# Interface substitutions in a minibinder designed against N-acetylaspartate synthetase

The target is N-acetylaspartate synthetase.

Target sequence: MWRLFRSCFWVAVLDGNVVGIVAARGNEEDNTLELRRMSVDSKYRGKGIAKALGRKVLEFAMLNNYSSVVLGTTAVKVAAHKLYESLGFKHVGIVEHYTLPGMTHSLLERVFFQLRYHRYRLQLREE

Starting binder sequence: NDDDDPDRPGNVEVLSRGRLYLYPIGNVDLSKVSRKIIDFLRDYFRRVRDVEGEPLDEDEERFLARAEAQ

This is the structural model for those sequences.
Amino acid sequence: MWRLFRSCFWVAVLDGNVVGIVAARGNEEDNTLELRRMSVDSKYRGKGIAKALGRKVLEFAMLNNYSSVVLGTTAVKVAAHKLYESLGFKHVGIVEHYTLPGMTHSLLERVFFQLRYHRYRLQLREE
Amino acid sequence: NDDDDPDRPGNVEVLSRGRLYLYPIGNVDLSKVSRKIIDFLRDYFRRVRDVEGEPLDEDEERFLARAEAQ
Repeated sequence: MWRLFRSCFWVAVLDGNVVGIVAARGNEEDNTLELRRMSVDSKYRGKGIAKALGRKVLEFAMLNNYSSVVLGTTAVKVAAHKLYESLGFKHVGIVEHYTLPGMTHSLLERVFFQLRYHRYRLQLREE
Repeated sequence: NDDDDPDRPGNVEVLSRGRLYLYPIGNVDLSKVSRKIIDFLRDYFRRVRDVEGEPLDEDEERFLARAEAQ
């Protein structure tokens, strides 16, 4: 695998304004690219910016020979789920909860468990 | 002030009304990035860390440190 970067960002500028961001972070051990930090200014939503940013991550993954692109989002972000499905991501699972180091409070565990983390994957290479 | 930098590696698909810029954030040369973009990214990463409480990765921490030193 020949890769020059571990973490990359794309910044969308529209009419002189920074309106969105997406990041990608490579994992060489399993040859996956994690899509991270997708965010579009609320005043600029509905213009296809998030989809363009997501396509850029997919293009980057293909050009750099990553096997798949992965991401996670919470269940409450319905628009995010629809966006990633429109890009070709498939829902592959739910992470039920996280264990925090030194956790001593069951209420925090219950809140974190209720914020279910949905995993998505777009397979670029079958193997 | 230079709001666009078409010379950056991994540049730039033109949207119908704007541009997408690629930055290899872990080792980007900040002297080649517009001040507006640096300010946005600095403020964004501060918000993620300080308001949303999400950890930054090593590359993001390095970028934020460089951006704050500007």

All structures here are computed models of the binder with its target, and the outcomes drawn from them are predictions, not measurements.

## Round 1

With Arg19Asn, Lys36Pro and Phe45Tyr, the binder is predicted to bind more weakly than its parent, the starting design. The variant cannot be placed reliably. In the parent, binder Arg19 pairs backbones with target Val13, while the helical binder residues Lys36 and Phe45 hydrogen-bond to the backbone of target Gly16 and rest against target Phe9, respectively. Proline may disrupt that helix, but its effect is not isolated.

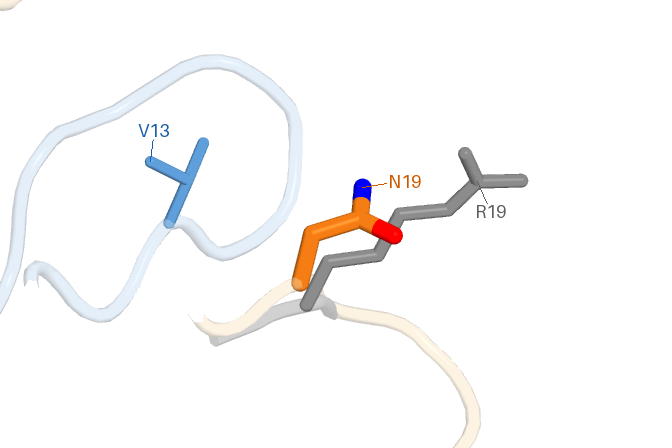
Binder Arg19Asn beside target Val13, with the old side chain gray, the new one orange and target residues blue, as in all close-ups. Only one of the repeated predictions is pictured each time, with dashes for its possible hydrogen bonds; the text goes by what most predictions agree on, which may be fewer bonds.

## Round 2

Tyr21Thr, Ile37Tyr and Asp59Tyr give a variant predicted to bind more weakly, and the parent stays. In the parent, binder Tyr21 and Ile37 both lie against target Val13, and binder Asp59 hydrogen-bonds to the backbone of target Ser7. The new tyrosines may be too bulky, although no dependable model is available to show this.

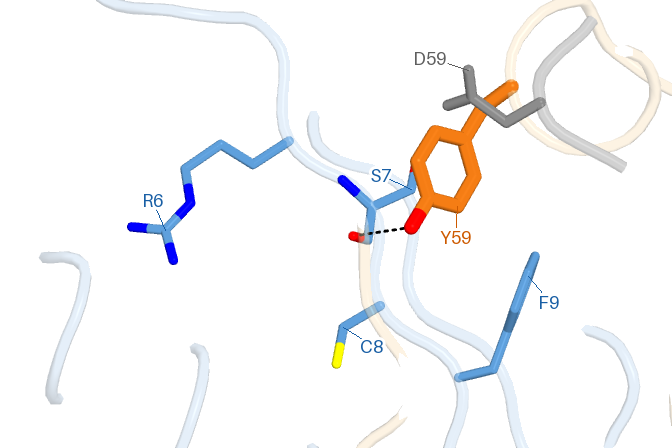
Binder Asp59Tyr with target Arg6, Ser7, Cys8 and Phe9.

## Round 3

Combining Arg19Met, Leu22Ala and Glu60Lys is predicted to make binding much weaker, so none is retained. The variant's position is uncertain. Alanine would shorten the reach of binder position 22 toward target Trp10. Binder Glu60 forms salt bridges with target Arg36 and Arg37, which would probably repel a lysine.

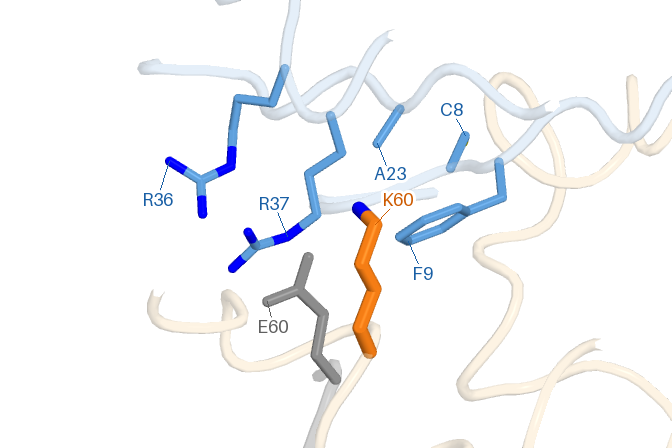
Binder Glu60Lys, laid onto the parent's pose, with target Cys8, Phe9, Ala23, Arg36 and Arg37.

## Round 4

The variant carrying Glu13Lys, Leu22Ala and Glu60Arg is predicted to bind far more weakly and is dropped. It has no well-defined placement. Both charge reversals remove a salt-bridge partner, binder Glu13 for target Lys56 and binder Glu60 for the target arginines. Rounds 3 and 4 share Leu22Ala and a positive charge at position 60, so either could contribute.

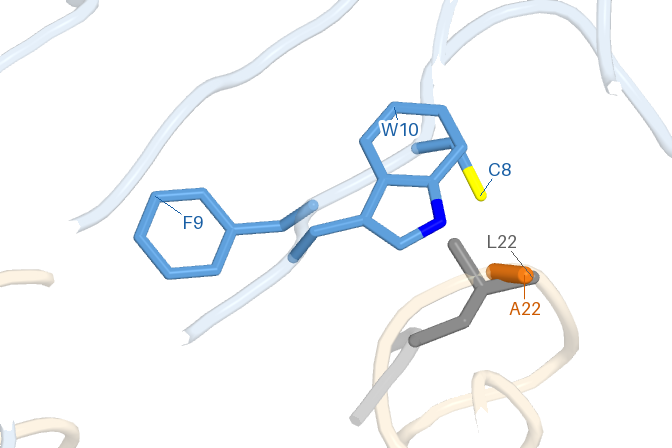
Binder Leu22Ala with target Cys8, Phe9 and Trp10.

## Round 5

Ile25Val, Tyr44Phe and Glu60Asn together are predicted to bind more weakly, leaving the parent unchanged. Binder Asn60 makes no lasting contact, and binder Phe44 keeps target Ile21 but exchanges target Arg37 for Phe9. The binder shifts, with Val25 pairing backbones with target Phe9 instead of Ser7. Binder Arg19 and Tyr21 lose their backbone bonds to target Val13 and Val11, suggesting that the strand has slipped out of register.

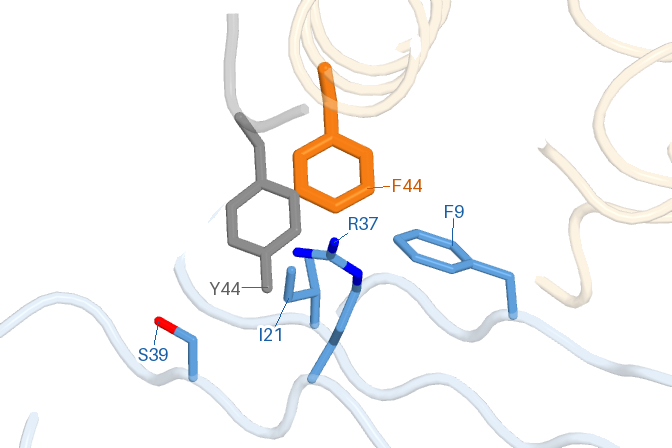
Binder Tyr44Phe with target Phe9, Ile21, Arg37 and Ser39.

## Round 6

For Leu22Pro with Tyr44His, the prediction is weaker binding, and the parent is kept. In the parent, binder Leu22 contacts target Trp10 from the strand, and binder Tyr44 contacts target Ile21 and Arg37 from a helix. Both replacements are smaller, but the variant cannot be positioned with confidence and the cause remains open.

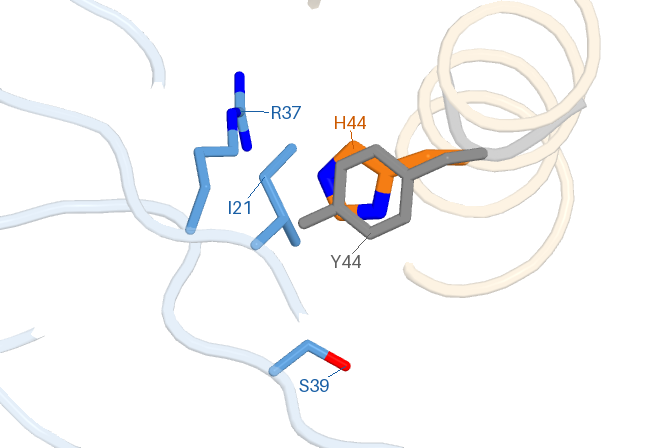
Binder Tyr44His with target Ile21, Arg37 and Ser39.

## Round 7

With Gly18Leu, Ile25Val and Tyr44His, the binder is predicted to bind much more tightly and becomes the new parent. Binder Gly18, in a loop, only grazed the target, whereas leucine reaches target Ala12, Leu14 and Ile49. Binder Val25 keeps the backbone bond to target Ser7 and lies along Ser7, Cys8 and Phe9. Binder His44 retains target Ile21 but loses Arg37.

The binder shifts, bringing its Asp4, Pro6 and Val14 onto the target, while its Glu54, Asp57 and Asp59 lose polar contacts. Because the other substitutions each appeared in unsuccessful variants, covering the hydrophobic patch with Leu18 is a plausible source of the gain, though it is not tested alone.

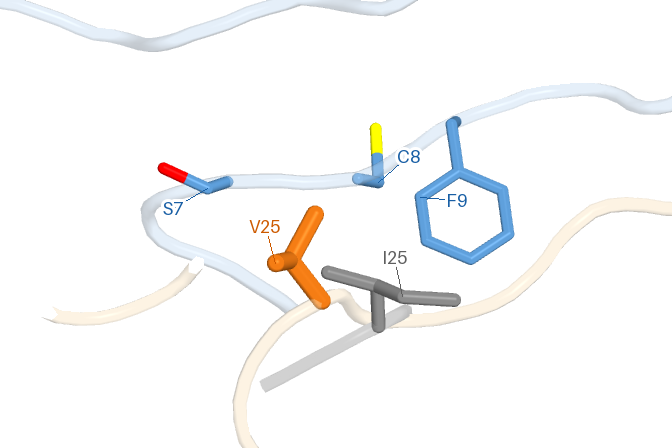
Binder Ile25Val with target Ser7, Cys8 and Phe9.

## Round 8

Leu18Phe and Leu56Tyr yield a variant predicted to bind far more weakly than the new parent, and both are discarded. No trustworthy placement emerges. A rigid ring may fit poorly where binder Leu18 meets target Ala12, Leu14 and Ile49. Binder Leu56 only brushes target Arg37, so its contacts say little about the tyrosine.

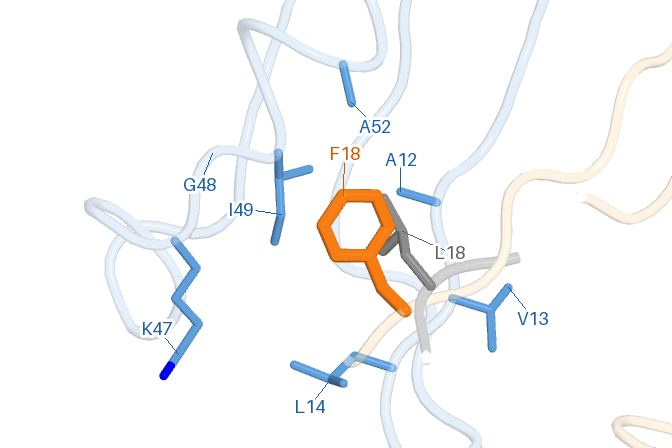
Binder Leu18Phe with target Ala12, Val13, Leu14, Lys47, Gly48, Ile49 and Ala52.

## Round 9

Much weaker binding is predicted for Leu18Arg with Pro24Gln, and the parent stands. Binder Arg18 keeps target Leu14 and forms a salt bridge with target Asp15, but leaves Ala12 and Ile49. Binder Gln24 contacts target Cys8 and Trp10, where proline met Phe5. The binder moves and loses the contacts gained by its Asp4, Pro6 and Val14. The new salt bridge appears not to compensate for these losses.

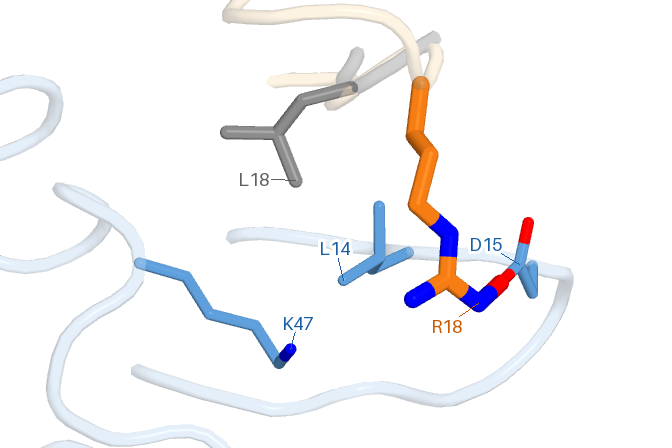
Binder Leu18Arg with target Leu14, Asp15 and Lys47, the old binder being laid onto the new pose.

## Round 10

The combination of Arg17Lys, Leu18Trp and Glu60Arg is predicted to bind far more weakly and is not adopted. Its placement is unresolved. Lysine preserves the charge with which binder Arg17 pairs with target Asp15. The likelier liabilities are the bulk of tryptophan at the hydrophobic patch and an arginine facing target Arg36 and Arg37.

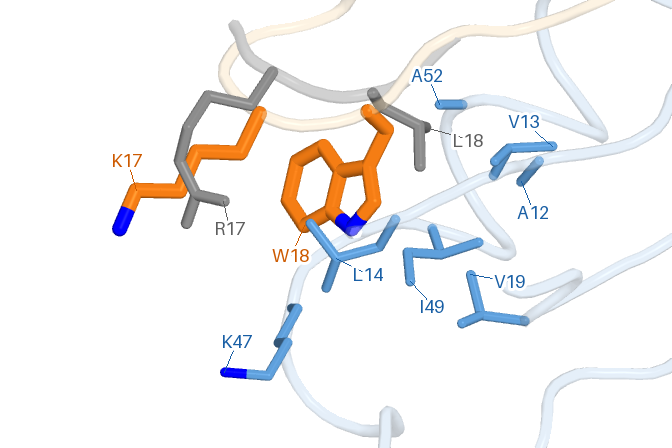
Binder Leu18Trp and Arg17Lys with target Ala12, Val13, Leu14, Val19, Lys47, Ile49 and Ala52.

## Round 11

Arg17Tyr, Leu18Trp and Tyr23Ile produce a binder predicted to bind more weakly, so the parent remains. Binder Tyr17 loses the salt bridge to target Asp15. Binder Trp18 is accommodated against target Leu14, Gly48, Ile49 and Ala52, but binder Asp4, Pro6 and Asn11 lose nearby contacts, perhaps displaced by the ring. Binder Ile23 keeps its backbone bond to target Phe9 without the tyrosine's side-chain contacts to Phe9 and Val11.

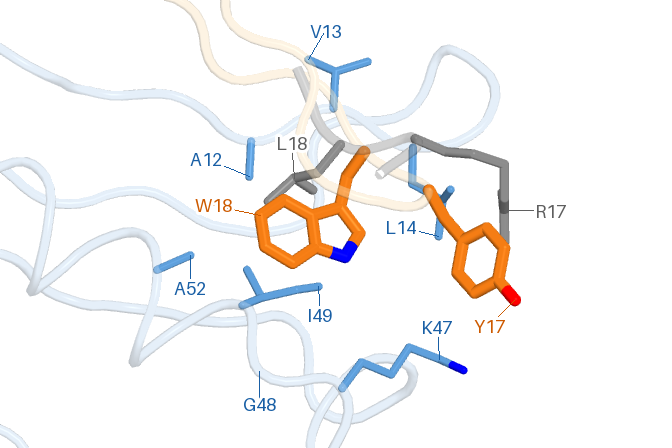
Binder Leu18Trp and Arg17Tyr with target Ala12, Val13, Leu14, Lys47, Gly48, Ile49 and Ala52.

## Round 12

Tyr21Leu and Pro24Asp produce a binder predicted to bind more tightly, and it replaces the parent. On the strand, binder Leu21 keeps the backbone bond to target Val11 but loses contact with Val13. Binder Asp24 forms a salt bridge with target Arg6 in place of proline's contact with Phe5. Binder Asp57 and Asp59 regain hydrogen bonds to target Ser7. These polar gains may outweigh some lost packing, though neither substitution can be credited separately.

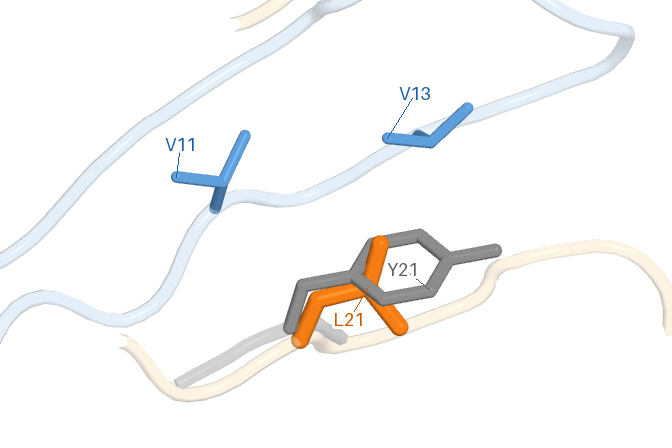
Binder Tyr21Leu with target Val11 and Val13.

## Round 13

With Tyr23Ala and Lys36Gln, binding is predicted to be much weaker, and neither is carried forward. Binder Gln36 preserves the hydrogen bond to target Gly16 and adds contact with Val18. Binder Ala23 still pairs backbones with target Phe9 but no longer reaches Val11, and binder Leu41 loses target Phe9. Removal of the tyrosine ring is therefore the more likely cause.

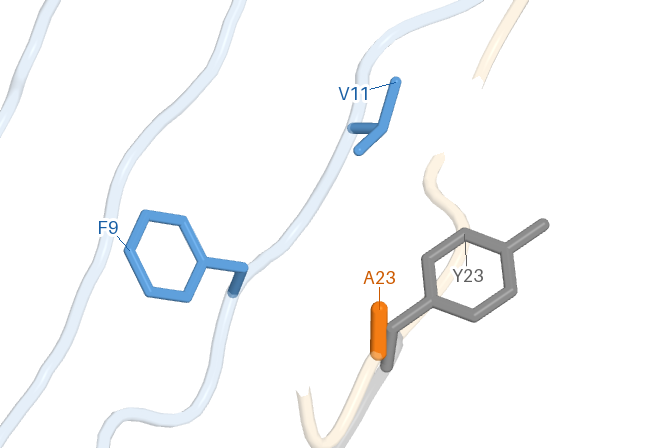
Binder Tyr23Ala with target Phe9 and Val11.

## Round 14

A variant with Arg8Lys, Tyr23Lys and Val25Phe is predicted to bind far more weakly and is set aside. Binder position 8 makes no persistent contact with either side chain. Binder Phe25 adds contacts with target Ser7 and Cys8, while binder Lys23 touches target Phe9 but loses Val11. Binder Phe45 and Glu60 also lose target Phe9, suggesting disturbed packing around that ring.

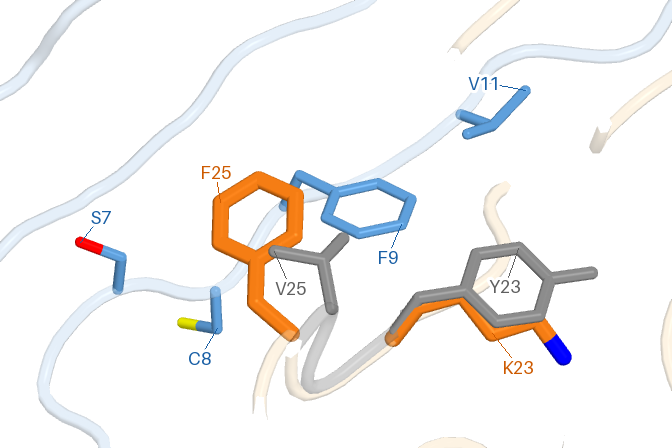
Binder Val25Phe and Tyr23Lys with target Ser7, Cys8, Phe9 and Val11.

## Round 15

The variant with Leu15Ile, Leu22Pro and Phe63Leu is predicted to bind more tightly and becomes the parent. Binder Ile15 meets target Gly48 and Ile49, as leucine did. Binder Leu63, in the last helix, reaches target Phe9, where phenylalanine had no stable contact. Binder Pro22 largely gives up target Cys8 and Trp10, so the leucine is dispensable in this background.

Elsewhere, binder Asp4 gains a hydrogen bond to the backbone of target Lys47 and binder Leu21 reaches target Val13, while binder Leu18 loses target Ala12 and Leu14. Closer packing on target Phe9 may help, but the mixed changes give no single explanation.

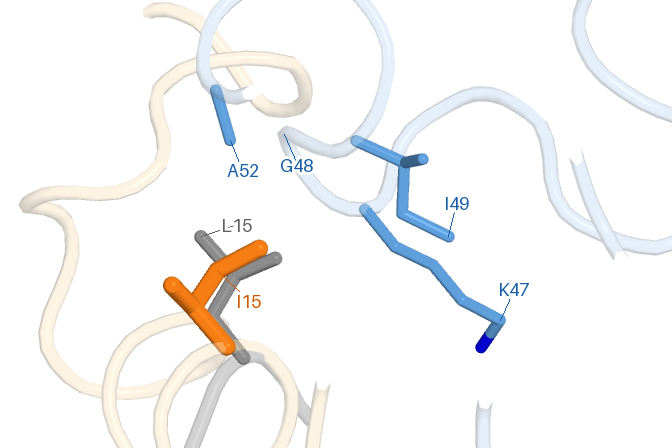
Binder Leu15Ile with target Lys47, Gly48, Ile49 and Ala52.

## Round 16

Asp5Tyr, Lys36Ser and Phe40Asp are together predicted to make binding much weaker, and the parent is retained. The variant cannot be modelled reliably on the target. Binder Asp5 is peripheral, and serine may be too short to replace the bond from binder Lys36 to target Gly16. Binder Phe40 covers target Val18, Gly20 and Ile21, a nonpolar surface probably ill suited to aspartate.

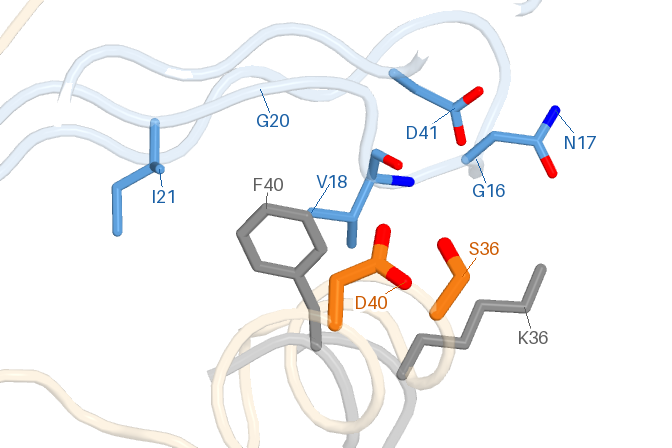
Binder Phe40Asp and Lys36Ser, laid onto the parent's pose, with target Gly16, Asn17, Val18, Gly20, Ile21 and Asp41.

## Final design and target preferences

The best design is that of round 15, which carries Leu15Ile, Gly18Leu, Tyr21Leu, Leu22Pro, Pro24Asp, Ile25Val, Tyr44His and Phe63Leu. Its interface is modelled with confidence, and it is predicted to bind much more tightly than the starting design.

Final binder sequence: NDDDDPDRPGNVEVISRLRLLPYDVGNVDLSKVSRKIIDFLRDHFRRVRDVEGEPLDEDEERLLARAEAQ

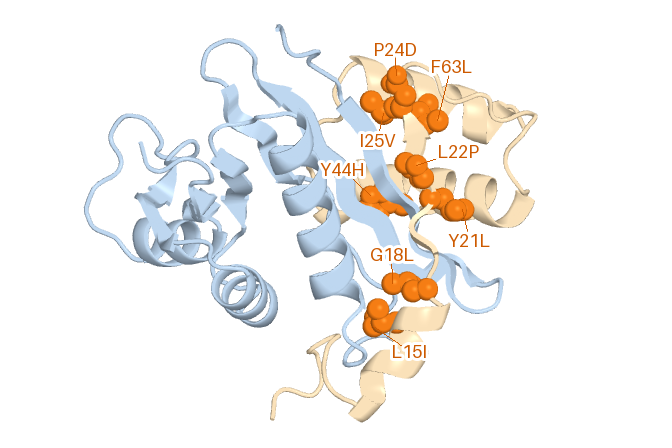
The final complex, with the target pale blue, the binder pale orange and side chains that differ from the start as orange spheres.

The predictions favor a binder that pairs its backbone at positions 19, 21, 23 and 25 with target Val13, Val11, Phe9 and Ser7. Hydrophobic side chains flank this pairing. Binder Tyr23 covers target Phe9 and Val11, supported by aliphatic residues at binder positions 25, 37, 41 and 63. Binder Phe40 covers target Val18 and Ile21. Medium-sized aliphatic residues at binder positions 15, 18 and 20 meet the target helix bearing Ile49 and Leu53.

Around this core, the models favor complementary polar groups. Binder Glu60 pairs with target Arg36 and Arg37, binder Arg17 with target Asp15, and binder Asp4 with the target backbone from Gly46 to Gly48. The round 12 salt bridge from binder Asp24 is absent from the final model, so its value is less certain.

Since substitutions always come in groups, the cautions are inferences. The predictions argue against a positive charge at binder position 60, an aromatic or charged residue at 18, replacement of Tyr23, an acid at 40, and changes that move the binder strand out of register.